Q: The target is an integron protein from Acuticoccus, possibly a single domain of it: MRRPVAATLAIVLTGLMAAVPPTFGATVTQDDSHDVLIEIGGDASVNACAQSGAVVDAGKDGAVVRRGPSEDYGLLDQLVDGTSVFVCATEGSWLAVVYGSGDCGVSEPWPEKKTYNGPCLSGWLPASRVKIIAG

The starting minibinder is: QPLFDISQLSPEEQEEFKRLMQKQKNTRQNIYNLAEAQGREPDEEEIAELLERQSGIRLDDPEFDENQQRLEALERQQQ

Here is the predicted structure of the unmutated complex.
């Protein structure tokens, strides 16, 4: 026997508030628009971001910057070919990058490993979309 | 009502505002660059949504624009 659409049996599931898709027009986006928390530094003898590179092979849709180091993480940004990036860490085939104009504050050593909280943007890019230029 | 005067901020608060303003400029530049590569015009709502997604900054806050202008003026005085 089929129940009415607006009030699905999902209400029977304590702690499972929406076993069905969100209600149209009332969808609550739980995703954060916040920057990815990138921990960099921790070696006083090298810059916090020891390499730099440029985005390559981005296509018209851009190279996808994600909140974490896999395709399972949400999209954060899309970068065009030639975008300069600082490369700050590697996780598998993904690079933690810091990018943007102005002083990002990552071309100096950070003795303690900490979250990037500077004026530039940050996130994770596939290594295949970055050509290392220096470092 | 007196407007928020960034010259009255502590040094730490001034640095925070500078950080946020620079992040906004970077977000705008990225959106403009992407739109140009795609052959389309950038959309101000797209910029606002991305900025909130990346940093929690709301572009519809009038204090934000005024503080940006004042901070830029203070930086010019230091040159």
């Amino acid at each position: 026997m089929r129940r009415p659409v607006a009030a699905t049996l999902a209400i029977v599931l304590t702690g499972l508030m929406a076993a069905v898709p969100p209600t149209f027009g009332a969808t609550v986006t739980q995703d954060d628009s916040h920057d990815v928390l990138i921990e960099i530094g921790g070696d006083a003898s090298v810059n916090a971001c020891a390499q730099s590179g440029a985005v390559v092979d981005a296509g018209k849709d851009g190279a996808v910057v994600r909140r974490g180091p896999s395709e399972d993480y949400g999209l954060l940004d899309q970068l065009v070919d030639g975008t300069s990036v600082f490369v700050c860490a590697t996780e598998g085939s993904w690079l933690a990058v810091v990018y943007g104009s102005g002083d990002c504050g990552v071309s100096e050593p950070w003795p303690e490993k900490k979250t990037y909280n500077g004026p530039c943007l940050s996130g994770w890019l596939p290594a295949s979309r970055v050509k290392i230029i220096a470092g | 009502q007196p407007l928020f005067d960034i010259s009255q901020l502590s040094p730490e608060e001034q640095e925070e505002f500078k950080r946020l303003m620079q992040k906004q400029k970077n977000t705008r530049q990225n959106i403009y660059n992407l739109a140009e590569a795609q052959g389309r015009e950038p959309d101000e709502e797209e910029i606002a949504e991305l900025l909130e997604r990346q940093s929690g900054i709301r572009l519809d806050d009038p204090e934000f624009d005024e503080n940006q202008q004042r901070l830029e003026a203070l930086e010019r005085q230091q040159q």

A: All structures and binding outcomes here are computed, and none comes from a measurement.

Q: The first candidate swaps Q54N in the binder's second helix. Q54 hydrogen-bonds to the target's D77 and L76 backbone and lies against L121. What happens?

A: Predicted binding is about the same, so the parent sequence stays. N54 keeps the L76 backbone bond and rests against that residue, but no longer reaches D77 or L121. A small shift in pose may compensate for the shorter amide.

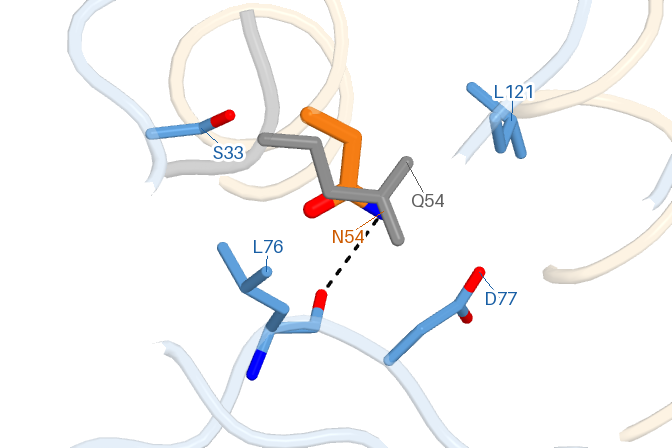
Q54N near target S33, L76, D77 and L121, with the old side chain gray, the new one orange and target residues blue. Only one of the repeated predictions is pictured each time, with dashes for its possible hydrogen bonds; the description keeps to bonds found in a majority of the models.

Q: What about I57V with D60S? Neither binder loop residue has a lasting contact with the target.

A: The modelled interface improves, and both swaps enter the parent sequence. The pose shifts, but neither new residue engages the target, so contacts explain neither the gain nor which swap matters.

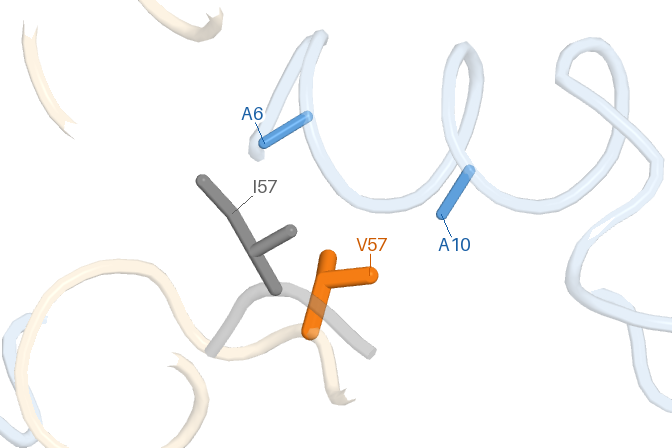
I57V, shown with target A6 and A10.

Q: In the binder's first helix, F17 just grazes target L9. How does F17Y fare?

A: It is predicted to be very harmful and is dropped. The calculation finds no reliable placement for the binder. The added hydroxyl may be hard to fit into nonpolar surroundings, though so faint a contact is thin evidence.

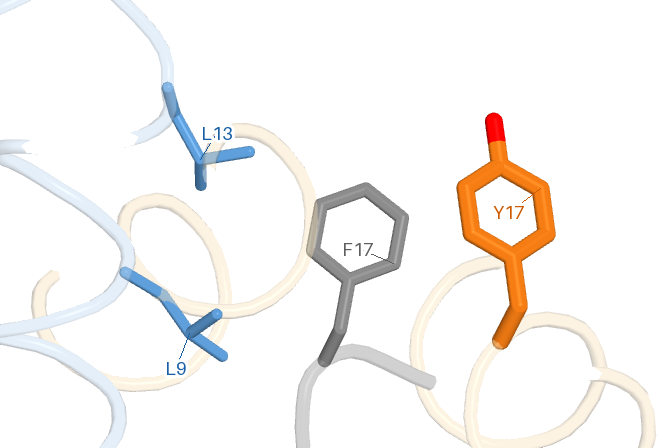
F17Y, shown with target L9 and L13.

Q: And L50V, in the second helix, where leucine brushes target L76 and D77?

A: This candidate is predicted to bind more tightly and becomes the parent sequence. V50 makes no persistent contact, but binder Q54 gains a hydrogen bond to target Y99. Removing the leucine may let the helix settle differently.

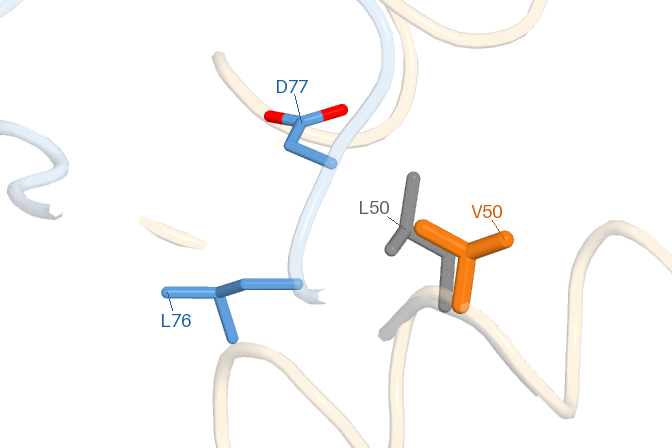
L50V beside target L76 and D77.

Q: E13, in the first helix, lightly touches target F24. What does E13D do?

A: It is predicted to be harmless, with no gain, and is not kept. The shorter acid loses that touch, which probably contributes little.

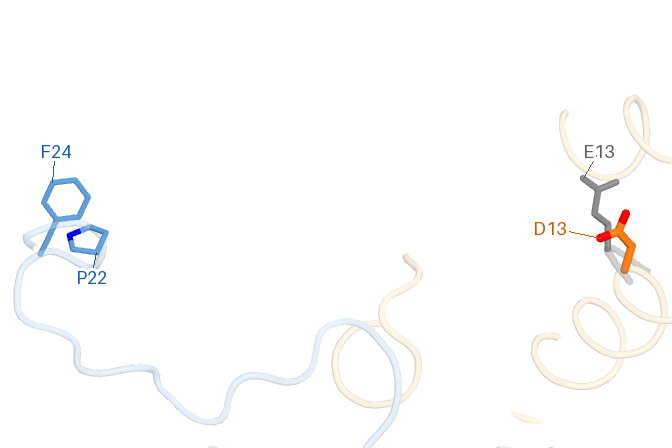
E13D, shown with target P22 and F24.

Q: E16I and Q38D come together in the first helix. E16 lies against target F24, and Q38 hydrogen-bonds to the backbone of target K60. What is the result?

A: The calculation strongly disfavors the pair, so the parent sequence stands. I16 has no stable contact, and D38 only skims K60. Aspartate is shorter than glutamine and cannot donate a hydrogen bond, which could matter, but either swap may be responsible.

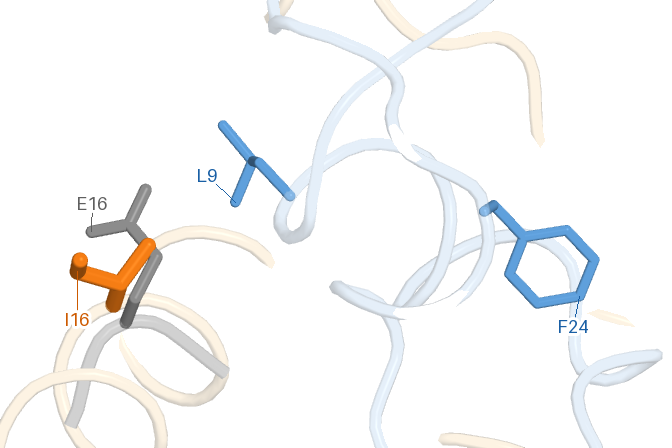
E16I, shown with target L9 and F24.

Q: How about K23M with N30Q, on the same helix? K23 rests on target P119 and L121, while N30 hydrogen-bonds to target D77 and touches L79.

A: The modelled interface deteriorates sharply, and both are discarded. No dependable pose emerges. Methionine removes a charge and glutamine pushes the amide farther out, so either could upset a close fit.

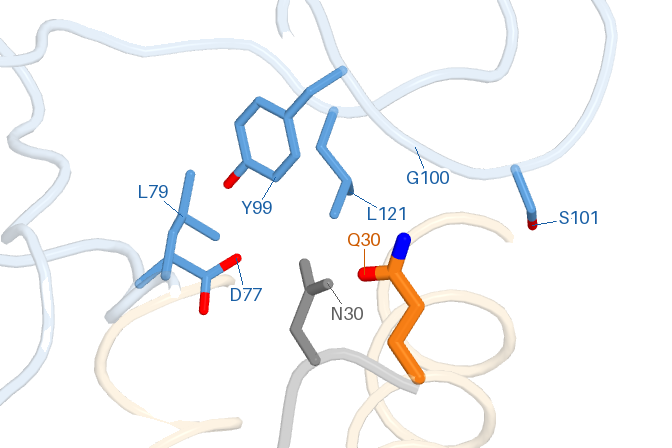
N30Q amid target D77, L79, Y99, G100, S101 and L121.

Q: What of Q1L with N26L? The binder's terminal Q1 has no regular contact. N26, in the first helix, sits against target G100 and L121 and hydrogen-bonds to S101, including its backbone.

A: Predicted binding hardly changes, and neither is adopted. L1 stays free, while L26 nestles against target G100, S101, C120 and L121. Binder R19 loses its packing against target P119. Nonpolar contact plausibly makes up for the lost hydrogen bonds.

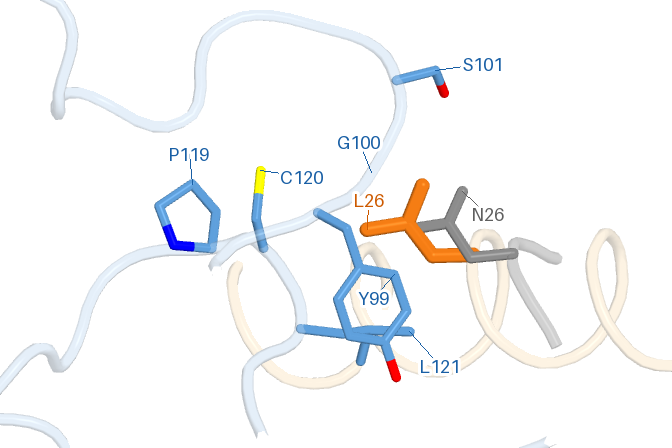
N26L amid target Y99, G100, S101, P119, C120 and L121.

Q: V50R and S55T both lie in the second helix. V50 has no settled contact, and S55 grazes target V28. How do they do?

A: Together they are predicted to stabilize the complex, and both join the parent sequence. R50 lies along target D77, forms a salt bridge with it and hydrogen-bonds to Q78, while T55 makes no lasting contact. Binder E16 now meets target V28, N30 packs against D77, and a bond to the L76 backbone passes from binder R53 to Q54. A long, positive side chain reaching an acid is the likely benefit, though R50 is not tested alone.

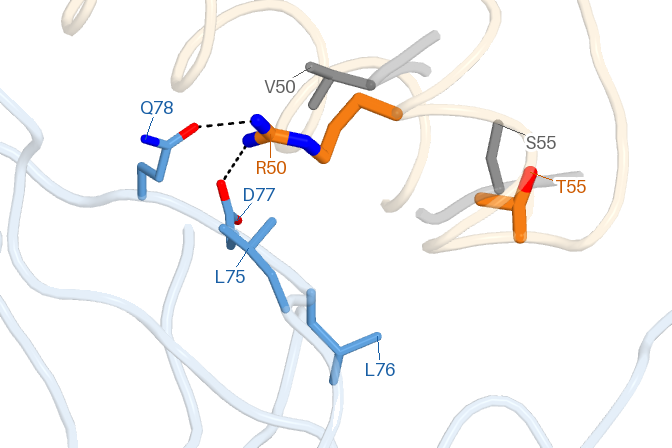
V50R and S55T, shown with target L75, L76, D77 and Q78.

Q: In the binder's third helix, neither E63 nor N67 engages the target. What comes of E63Q with N67Y?

A: The calculation is indifferent, so the parent sequence holds. Neither new residue finds the target. As the pose shifts, binder F4 leaves target V20, R50 stops packing against D77, and Q54 loses its L76 backbone bond, at no evident cost.

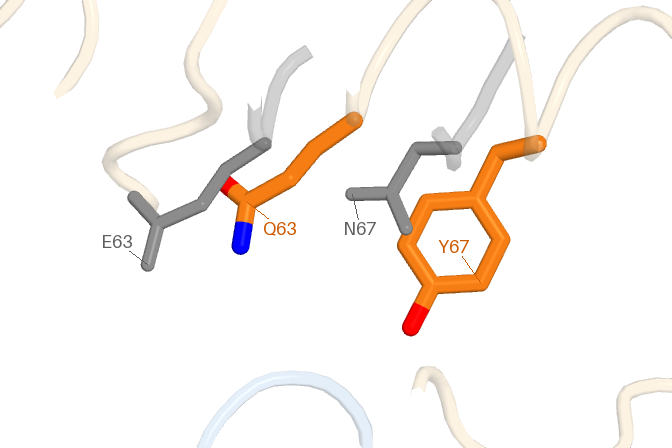
N67Y and E63Q, with no target residue near enough to draw.

Q: Next is L9I with R19E. Binder L9, in a loop, has no consistent contact. R19, in the first helix, hydrogen-bonds to the target's N117 backbone and lies over G118 and P119. What follows?

A: The pair is predicted to be harmless but no help, and is set aside. I9 remains uninvolved, E19 keeps only the P119 contact, and binder F4 slips off target V20. A positive charge at 19 appears dispensable.

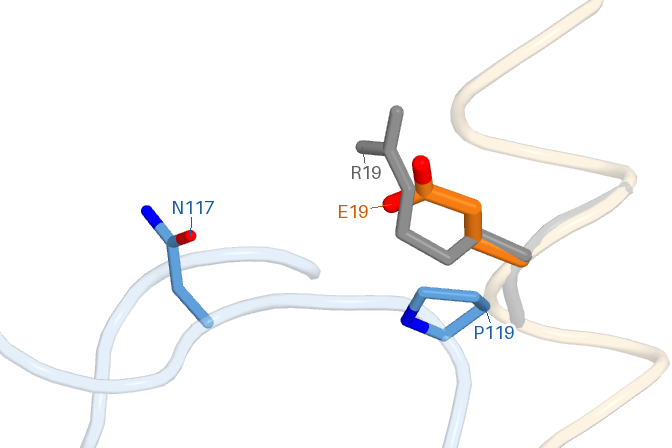
R19E beside target N117 and P119.

Q: Binder E13 now has no steady partner on the target. What about E13V?

A: The modelled interface is no better or worse, and E13 stays. V13 rests against target F24, but binder F4 and E16 lose target V20 and V28. The changes may cancel out.

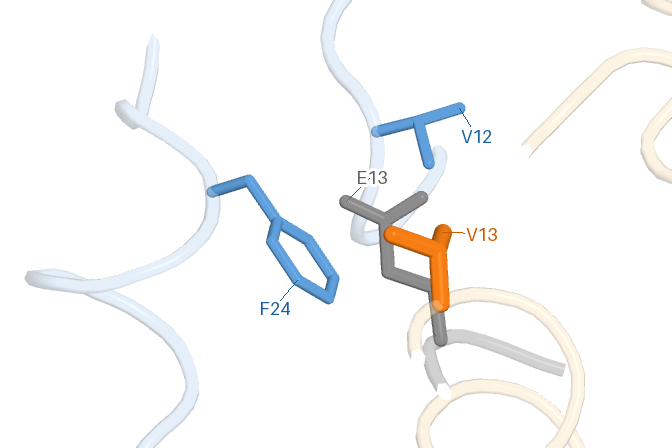
E13V, shown with target V12 and F24.

Q: What if E36R, in the first helix, accompanies N67Y? Neither original residue holds on to the target.

A: Predicted binding stays level, and neither is retained. R36 finds no partner, while Y67 meets target F24. Binder F4 moves from target V20 to F24, and E16 loses V28, so contacts seem merely to be traded.

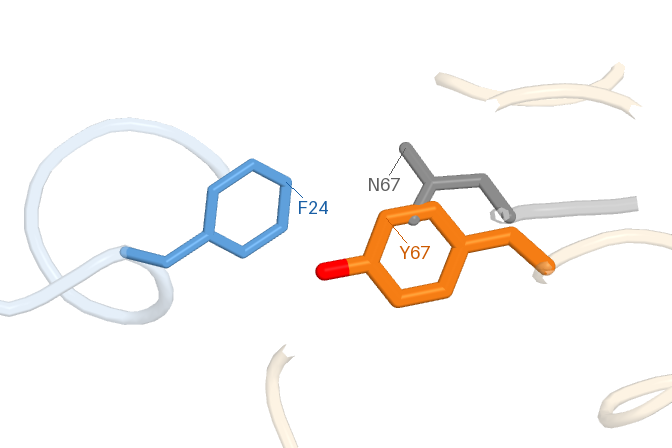
N67Y, shown with target F24.

Q: And N67Y alone, replacing that unengaged asparagine?

A: It is neither favored nor disfavored by the calculation, and is left out. Y67 has no lasting contact here, so its meeting with target F24 looks incidental. Binder R50's packing against target D77 and R53's bond to the L75 backbone also lapse.

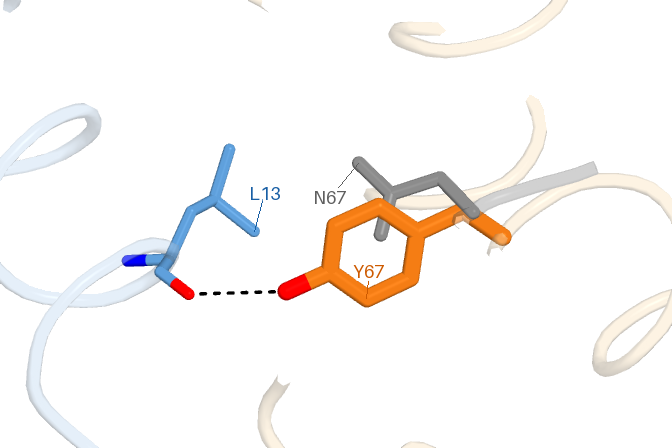
N67Y, shown with target L13.

Q: Consider E16S with G56P. Binder E16 leans on target V28, and G56, in a loop, has no regular contact. What is the outcome?

A: The candidate is predicted to bind much more weakly and is rejected. Neither new residue engages the target. Binder F17 and L20 lose target F24, and F4 loses V20, although R53 gains a backbone-to-backbone bond with target H34. Serine may be too short, or proline may distort the loop.

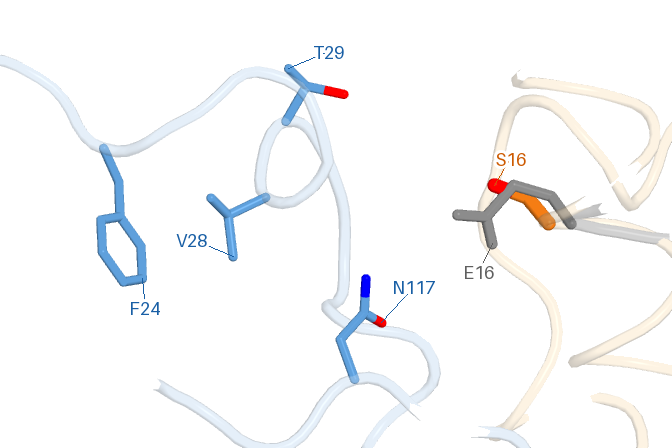
E16S, shown with target F24, V28, T29 and N117.

Q: How does K23Y with Q38S fare? Binder K23 lies against target P119 and L121, and Q38 bonds to the target's K60 backbone.

A: These swaps are predicted to destabilize the complex severely, and are not carried forward. The binder adopts a different pose, with Y23 touching only L121 and S38 out of contact. Lysine's slender, charged side chain and glutamine's reach may both matter, but their effects cannot be separated.

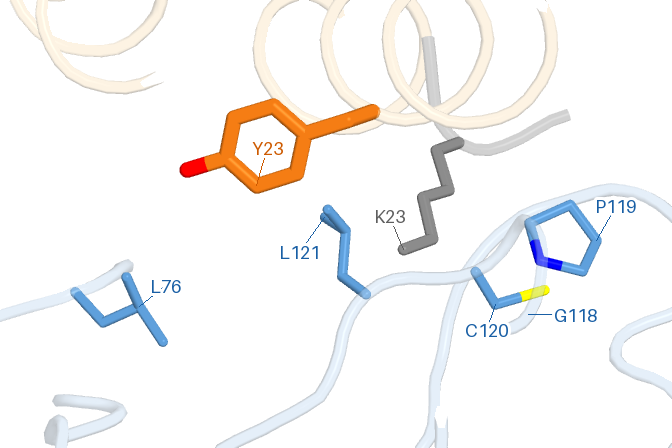
K23Y, shown with target L76, G118, P119, C120 and L121.

Q: What about N30D with R53Y? Binder N30 hydrogen-bonds to target D77 and lies against it and L79. R53, in the second helix, rests on target L75 and bonds to its backbone.

A: The modelled interface deteriorates greatly, leaving the parent sequence unchanged. No trustworthy pose is found. D30 would put an acid beside target D77, and Y53 may not reproduce arginine's backbone bond, but neither is tested separately.

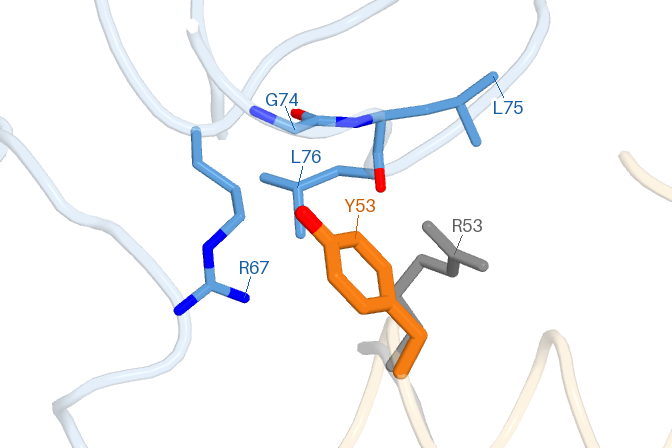
R53Y, shown with target R67, G74, L75 and L76.

Q: Which design is best overall?

A: The one carrying L50R (by way of valine), S55T, I57V and D60S. It is predicted to bind far more tightly than the start, with a confidently modelled interface: QPLFDISQLSPEEQEEFKRLMQKQKNTRQNIYNLAEAQGREPDEEEIAERLERQTGVRLSDPEFDENQQRLEALERQQQ

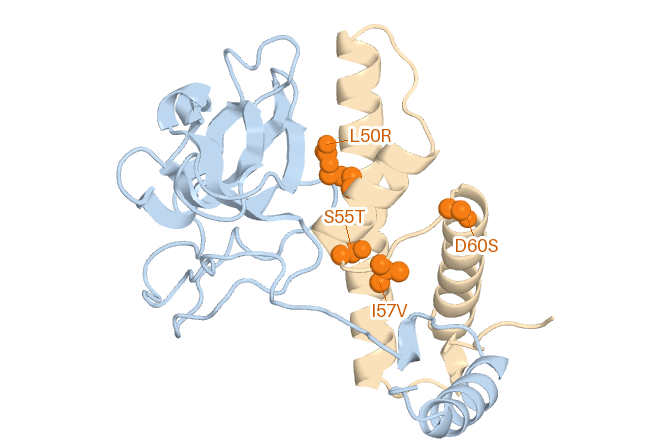
The final complex, with the target pale blue, the binder pale orange and side chains that differ from the start as orange spheres.

Q: What does this target want from a binder?

A: The predictions favor a first helix that runs along the target, with a second helix supplying polar partners around L75 to Q78. On the first, binder F17 and L20 offer nonpolar surface to target F24, and L34 does so to Q78 and V80. Q22 and N26 bond to target S101, K23 covers P119 and L121, N30 presents a short, neutral amide to D77, and Q38 reaches the K60 backbone. On the second, long hydrogen-bond donors suit the site: R50 for target D77 and Q78, R53 for the L75 backbone, and Q54 for L76, D77 and Y99.

The calculation tolerates leucine at binder position 26, glutamate at 19, asparagine at 54 and changes at 13 and 67, without rewarding them. It argues most directly against tyrosine at 17. It also favors keeping E16, K23, N30, Q38, R53 and G56, though that evidence comes only from paired swaps.